# Substitutions in a minibinder against a ribonuclease P protein

An exposed phenylalanine, with an arginine beside it on the same helix, marks the binding site on this target, the protein component of ribonuclease P from candidate-phyla bacteria. Nothing here was measured experimentally; all structures and binding effects are computational predictions.

Target sequence: MLARQYRLKSSRDISRVFRTGRFGRSDSLLVKAAPNHLAYSRAVVVVSKKVDKRAVVRNRNRRRLVAELNKRWQTVRPGYDIVITVRADLAETDLAELQQQLSRSLAKAQVIAED

Starting binder, 94 residues: QPPPELSDEELEALLDELEESLEILEQNPNLPNPVERFERMLAAIQYIEKRIRRNRRARKRLDKAWRRMMALLPAFYDFGDEDEDEEEEEEEEQ

The predicted pose of the binder on its target:
């Protein structure tokens, strides 16, 4: 899990990211990010309900992505609010592919350096 | 190069369409492909946002439509519960 200070929770801030955020897409992920004017970045992972109608499936997808985001959090540029949407079920996506999709979408949203 | 600005007539037509689509989705959340419909409206907001300049009435309509769309957000996206996430993560690690 991300440390509490790095969790994006405010409805107003999430709304702002949805409305004005720069986006980066991969096969299963969509990243939107907007400047927050803080010394650090914050993120929230959300799951599209089109992934599966069952909450247990959506929660597993979200937790898996949060774990990978947490592992690489130090590579994320400070000063952004970030909303990461899971748009397709990740159950059959191996770890290396998931890590690669996360890197690509974050880089396209310009919140990490490109690889 | 910034995209061309919308004429007042074009802007009114796009806002009318956006507002109509929003009303339909608010009243009929079980329509086919509701998440995809919502995402198309998000794209429409961004399209208008980049091309709207000085039009105070249109800006107010867009802002109101945006607030209505954000009220629908939980119907299409799952933000989860952190306590449940921690319990499920522990179960998977076993």

Each mutant is compared with its parent, the best design up to that point. All substitutions are in the binder.

## 1. Glu49 to Asn

With Glu49 to Asn, predicted affinity seems lower than the parent's. Glu49, in binder helix 2, forms a salt bridge with target Arg19, whereas the shorter, neutral Asn only grazes Arg19 and Thr20. Binder Leu42 gains packing on target Phe18, and binder Gln46 a hydrogen bond to the target's Gly21 backbone, but these apparently do not replace the charge pair.

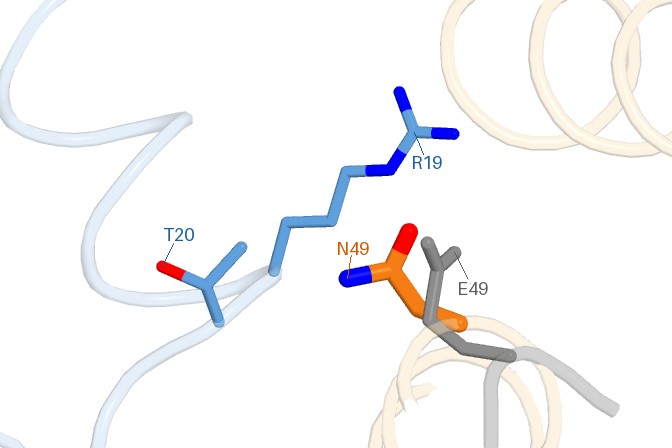
Glu49 to Asn beside target Arg19 and Thr20, with the old side chain gray, the new one orange and target residues blue. The close-ups each come from a single predicted structure, whose polar contacts are dashed; the text follows the consensus of the predictions, so the two can differ.

## 2. Phe76 to Ile, Asp78 to Ser, Asp85 to Ala and Glu92 to Met

The mutant combining Phe76 to Ile, Asp78 to Ser, Asp85 to Ala and Glu92 to Met is predicted to bind about as well as the parent. The pose shifts, but positions 76 and 78 keep their backbone hydrogen bonds with target Lys49 and Val47. Ser78, in a loop, trades a salt bridge with target Arg58 for hydrogen bonds to Arg58 and Arg62.

Ala85 loses the salt bridge to target Arg62, which binder Asp83 takes over, and position 92 makes no lasting contact either way. Gains and losses may cancel.

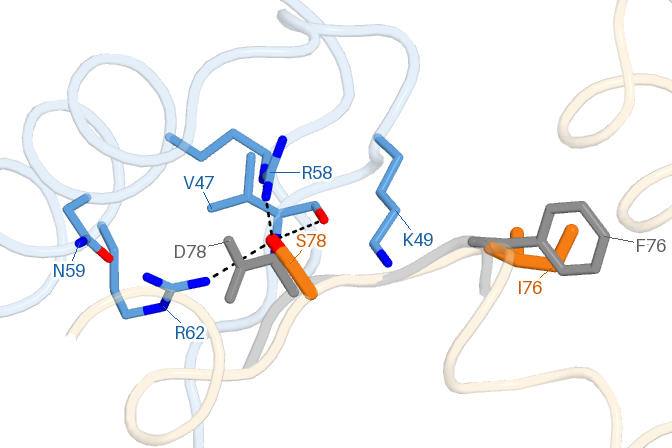
Asp78 to Ser and Phe76 to Ile, with target Val47, Lys49, Arg58, Asn59 and Arg62.

## 3. Glu86 to Ser

With Glu86 to Ser, binding is expected to stay level. Glu86, in the acidic helix 4, only brushes target Met1, so little seems lost when Ser makes no lasting contact.

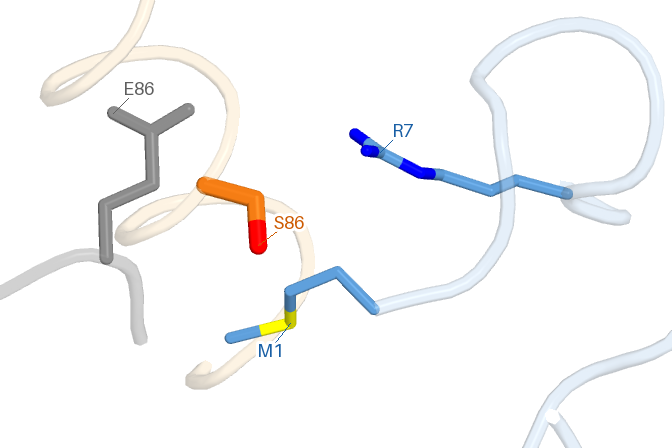
Glu86 to Ser near target Met1 and Arg7, with the old binder overlaid on the new pose.

## 4. Trp66 to Tyr

In the modelled complex, the Trp66 to Tyr mutant binds less favorably than the parent. Trp66, in helix 3, packs against target Phe18 and Arg19 and hydrogen-bonds to Ser15. Tyr contacts Ser15 and Arg19, adding hydrogen bonds to their backbones, but no longer packs on Phe18. The polar bonds may be poor compensation for that aromatic contact, even though binder Leu42 now reaches Phe18.

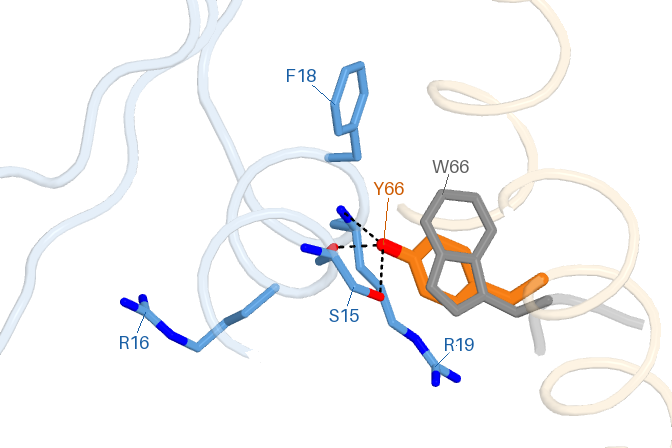
Trp66 to Tyr, with target Ser15, Arg16, Phe18 and Arg19.

## 5. Glu89 to Asn

Under Glu89 to Asn, the interface is predicted to become neither stronger nor weaker. This helix 4 position gives up only a glancing contact with target Met1, suggesting that its charge matters little.

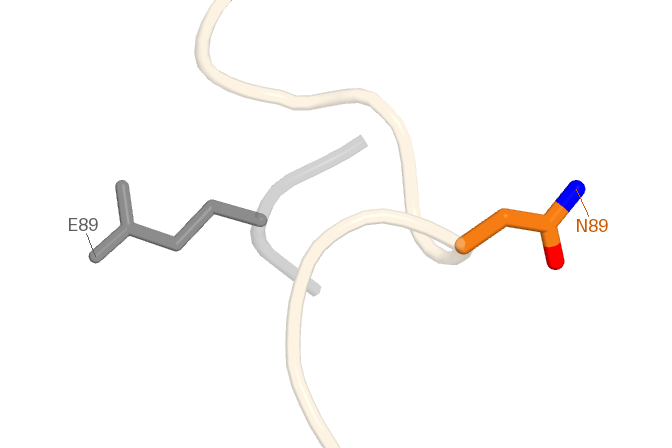
Glu89 to Asn, with the old binder overlaid on the new pose and no target residue near enough to draw.

## 6. Phe79 to Tyr

The computed affinity of the Phe79 to Tyr mutant appears lower than the parent's. Phe79, in the loop after helix 3, rests on target Ile14 and Val46, while Tyr retains only Val46. A hydroxyl is costly to bury without a partner and probably suits this aliphatic patch poorly.

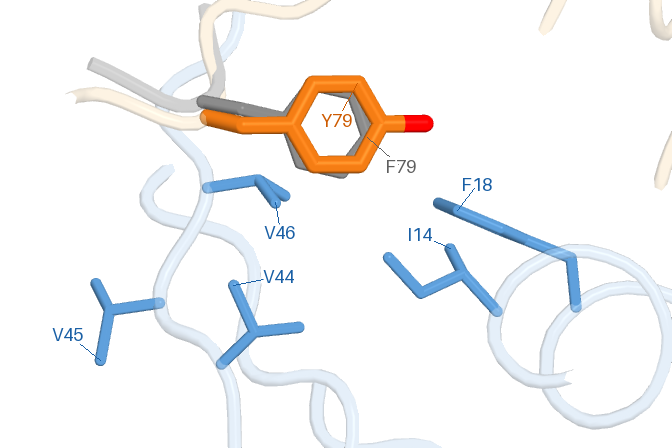
Phe79 to Tyr, with target Ile14, Phe18, Val44, Val45 and Val46.

## 7. Leu62 to Tyr

The Leu62 to Tyr mutant is predicted to bind the target worse. Leu62, in helix 3, scarcely reaches target Arg19, whereas Tyr packs against it and forms a hydrogen bond. These added contacts do not explain the decline.

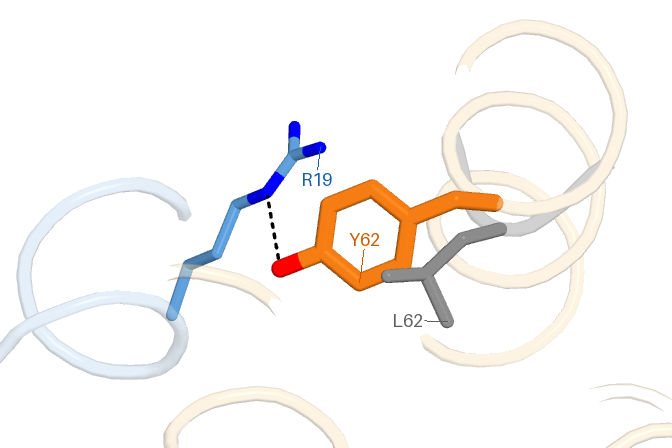
Leu62 to Tyr beside target Arg19.

## 8. Phe76 to Leu

With Phe76 to Leu, binding is expected to increase relative to the parent. Both residues, at the end of helix 3, form the same backbone hydrogen bond with target Lys49. Binder Leu42 gains packing on target Phe18, but it also does so in mutants 1 and 4, so the contacts leave the gain largely unexplained. This mutant becomes the parent.

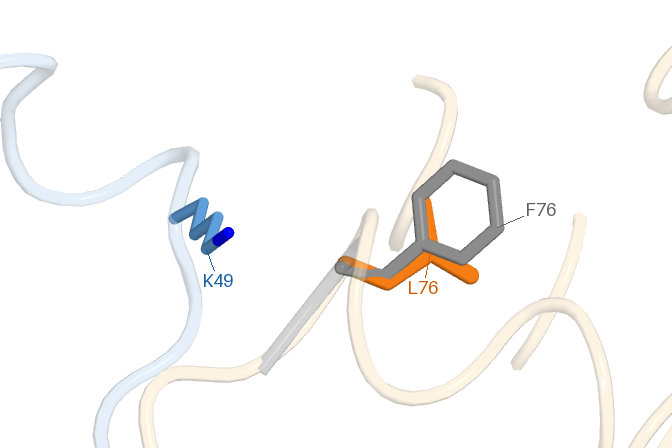
Phe76 to Leu beside target Lys49.

## 9. Glu89 to Lys

In the model, the Glu89 to Lys mutant binds about as favorably as the parent. The faint contact with target Met1 disappears, as do binder Val35's packing on target Lys50 and binder Gln46's hydrogen bond to the target's Phe18 backbone. Charge reversal is probably tolerated because position 89 is peripheral.

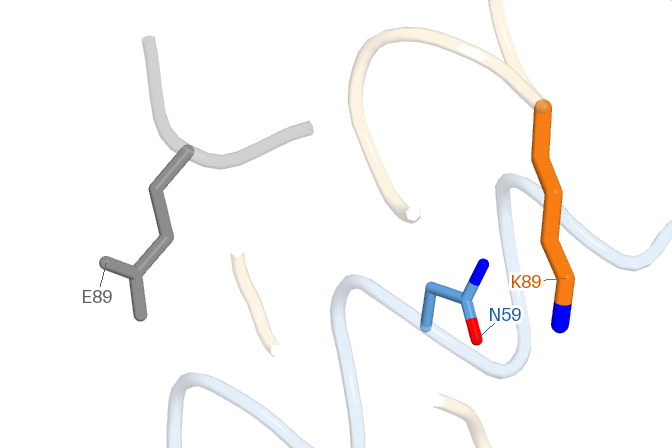
Glu89 to Lys near target Asn59, with the old binder overlaid on the new pose.

## 10. Trp66 to Phe

Under Trp66 to Phe, the interface is predicted to become stronger. Phe gives up the hydrogen bond to target Ser15 but packs on Ser15, Phe18 and Arg19 together. Since Tyr loses Phe18 and fares worse, a compact, nonpolar ring seems the best fit here.

Elsewhere, binder Glu39 leaves target Arg87 for Leu30 and Lys32, and binder Glu86 pairs with target Arg7, while the Val35 and Gln46 contacts lost in mutant 9 are lost here too. Phe66 is carried forward.

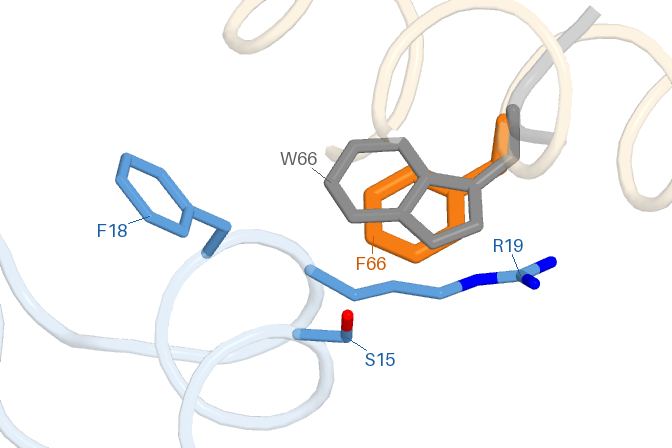
Trp66 to Phe, with target Ser15, Phe18 and Arg19.

## 11. Glu9 to Ala, Glu39 to Tyr, Glu49 to Asp and Tyr77 to Phe

With Glu9 to Ala, Glu39 to Tyr, Glu49 to Asp and Tyr77 to Phe, predicted affinity appears higher than the parent's. In helix 2, Tyr39 gives up a salt bridge with target Lys32, extends its packing from Leu30 to Phe18 and Phe23, and hydrogen-bonds to Thr85. Its ring thus finds a hydrophobic surface and its hydroxyl a partner.

Asp49 preserves the salt bridge with target Arg19, Phe77 still packs on target Val46 and Thr85, and position 9 stays clear of the interface. Binder Asn30, Val35 and Leu42 gain contacts with target Lys50, Ser48 and Lys32, respectively. Tyr39 is a plausible contributor, but no mutant isolates it. All four substitutions pass to the new parent.

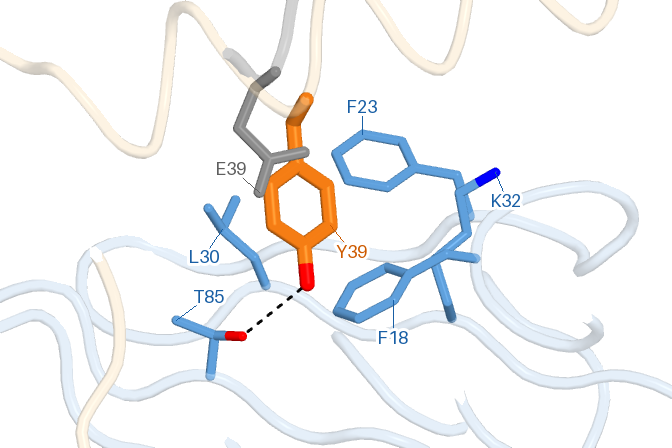
Glu39 to Tyr, with target Phe18, Phe23, Leu30, Lys32 and Thr85.

## 12. Leu31 to Ala

The Leu31 to Ala mutant is predicted to bind about as well as the parent. Either side chain at this loop position just skims target Lys50, so its size seems unimportant. Binder Tyr39 loses its packing on target Phe18 without evident cost.

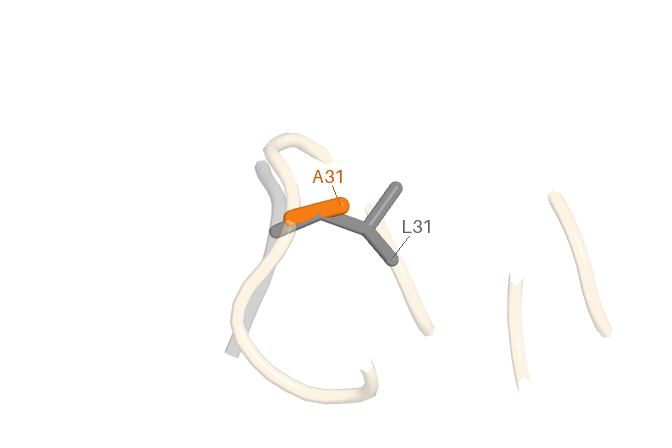
Leu31 to Ala, with no target residue near enough to draw.

## 13. Leu42 to Glu, Asp49 to His, Asp63 to Tyr and Glu89 to Leu

With Leu42 to Glu, Asp49 to His, Asp63 to Tyr and Glu89 to Leu, binding is expected to decrease sharply. Glu42 gains a salt bridge with target Lys32 but leaves Phe18. His49 and Tyr63 make no lasting contact, stripping target Arg19 of its acidic partners in helices 2 and 3. Leu89 packs on target Met1, as Glu does in the parent.

The Asn30 and Val35 contacts gained in mutant 11 also vanish. The losses around target Phe18 and Arg19 are the likeliest cause, although their shares cannot be separated.

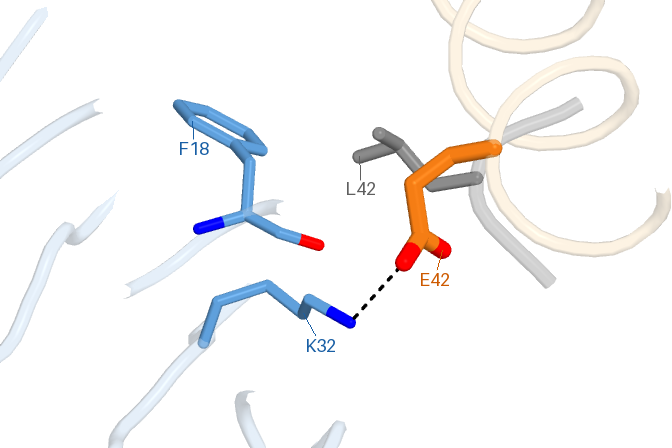
Leu42 to Glu, with target Phe18 and Lys32.

## 14. Phe38 to Tyr, Asp49 to Leu, Phe66 to Leu and Phe77 to Tyr

In the model, the mutant with Phe38 to Tyr, Asp49 to Leu, Phe66 to Leu and Phe77 to Tyr binds far less favorably. It cannot be placed reliably on the target, so its contacts are unknown. In the parent, Phe38 and Phe66 pack on target Phe18, Asp49 pairs with target Arg19, and Phe77 lies on target Val46 and Thr85. Removing an acid and a ring while making the other rings more polar may disturb too much at once, but no single substitution can be blamed.

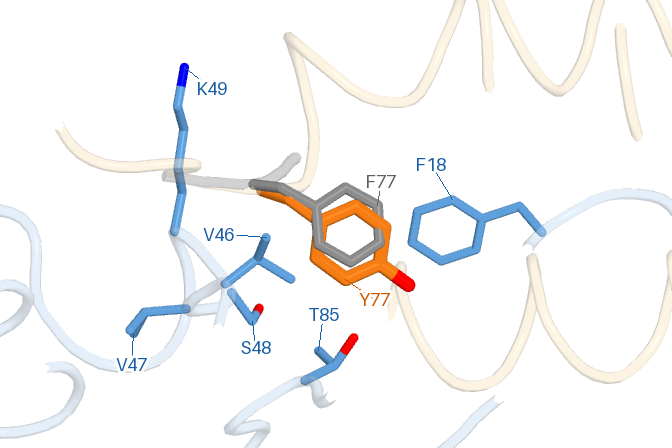
Phe77 to Tyr, with target Phe18, Val46, Val47, Ser48, Lys49 and Thr85.

## 15. Ala75 to Glu

Under Ala75 to Glu, the predicted interface is about as strong as before. Like Ala, Glu near the end of helix 3 makes only marginal contact with target Lys49. It forms no salt bridge, which may be why the added charge brings no benefit.

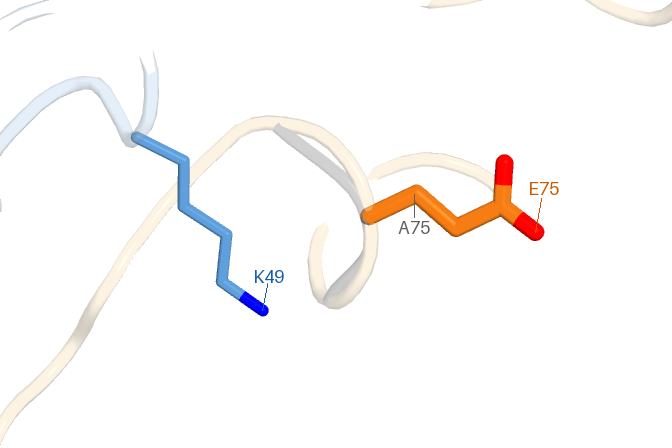
Ala75 to Glu beside target Lys49.

## 16. Asp81 to Pro

The computed affinity of the Asp81 to Pro mutant seems unchanged. Asp81, in the loop before helix 4, has no lasting target contact, and Pro only brushes target Asn59 and Arg62. Binder Glu84 and Asp85 gain salt bridges with target Arg62 and Arg4, respectively, which suggests that this acidic stretch has several comparable ways to pair.

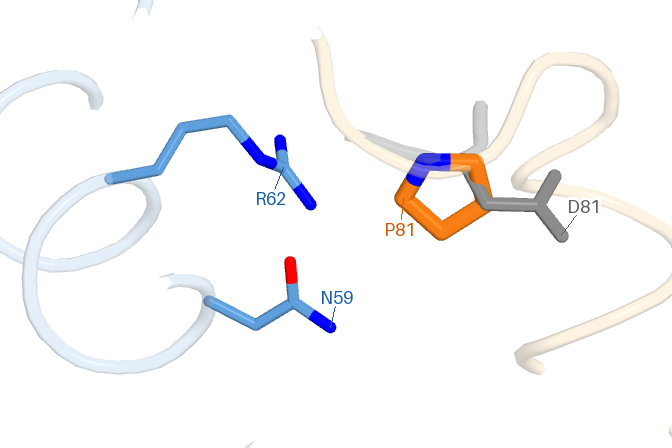
Asp81 to Pro, with target Asn59 and Arg62.

## 17. Glu86 to Ser

The Glu86 to Ser mutant, made on the current parent, is predicted to bind about equally well. Glu86 lightly touches target Arg4 and Arg7, and Ser only Arg7. As in mutant 3, this acid seems dispensable.

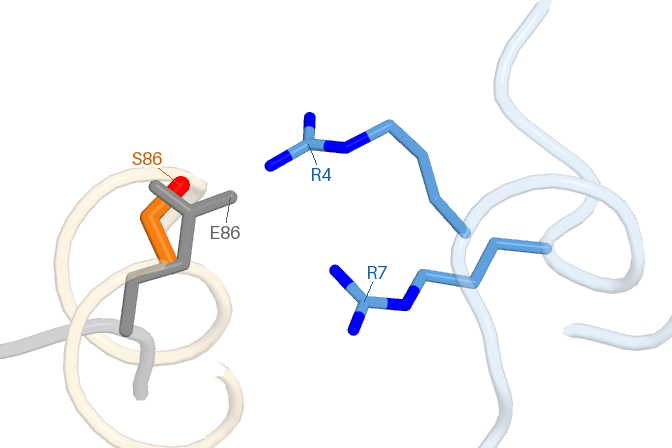
Glu86 to Ser, with target Arg4 and Arg7.

## 18. Glu36 to Asp

With Glu36 to Asp, binding is expected to stay level with the parent. The shorter acid, in helix 2, keeps the salt bridge with target Arg87 and adds one with Arg25, while binder Asn33 and Val35 also reach Arg87. These extra contacts bring no clear gain, perhaps because exposed polar groups must shed water to form them.

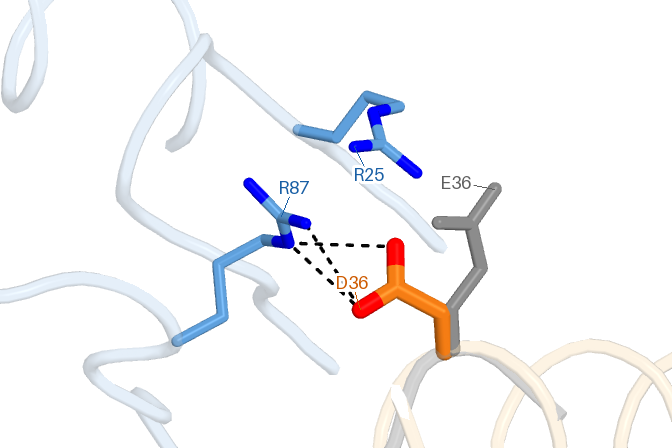
Glu36 to Asp, with target Arg25 and Arg87.

## The final design

The best design is mutant 11, which carries Glu9 to Ala, Glu39 to Tyr, Glu49 to Asp, Trp66 to Phe, Phe76 to Leu and Tyr77 to Phe. It is predicted to bind far better than the starting binder, and its interface is modelled with confidence.

Final sequence: QPPPELSDAELEALLDELEESLEILEQNPNLPNPVERFYRMLAAIQYIDKRIRRNRRARKRLDKAFRRMMALLPALFDFGDEDEDEEEEEEEEQ

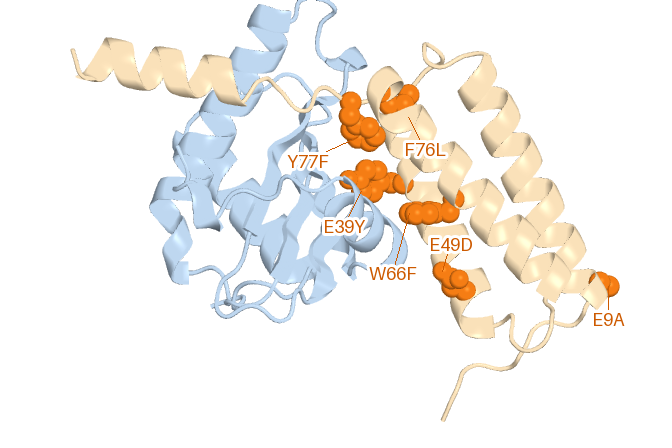
The final complex, with the target pale blue, the binder pale orange and side chains that differ from the start as orange spheres.

## What the predictions favor

The predictions favor hydrophobic packing around target Phe18, supplied by binder Phe38, Tyr39, Leu42, Phe66, Met70 and Leu73. Position 66 does best with Phe, ahead of Trp and then Tyr. Beside this cluster, target Arg19 is best met by acids at binder positions 49 and 63; every mutant lacking the acid at 49 fares worse.

Binder Leu76 and Asp78 hold target Lys49 and Val47 through backbone hydrogen bonds, while Phe77 and Phe79 cover target Val46 and its nonpolar surroundings. Helix 4 offers acids to the target's basic surface, but positions 86 and 89 tolerate change.

The predictions argue against Tyr at binder positions 62, 66 and 79, and against giving up packing on target Phe18 or charge pairing with Arg19 in exchange for polar contacts elsewhere.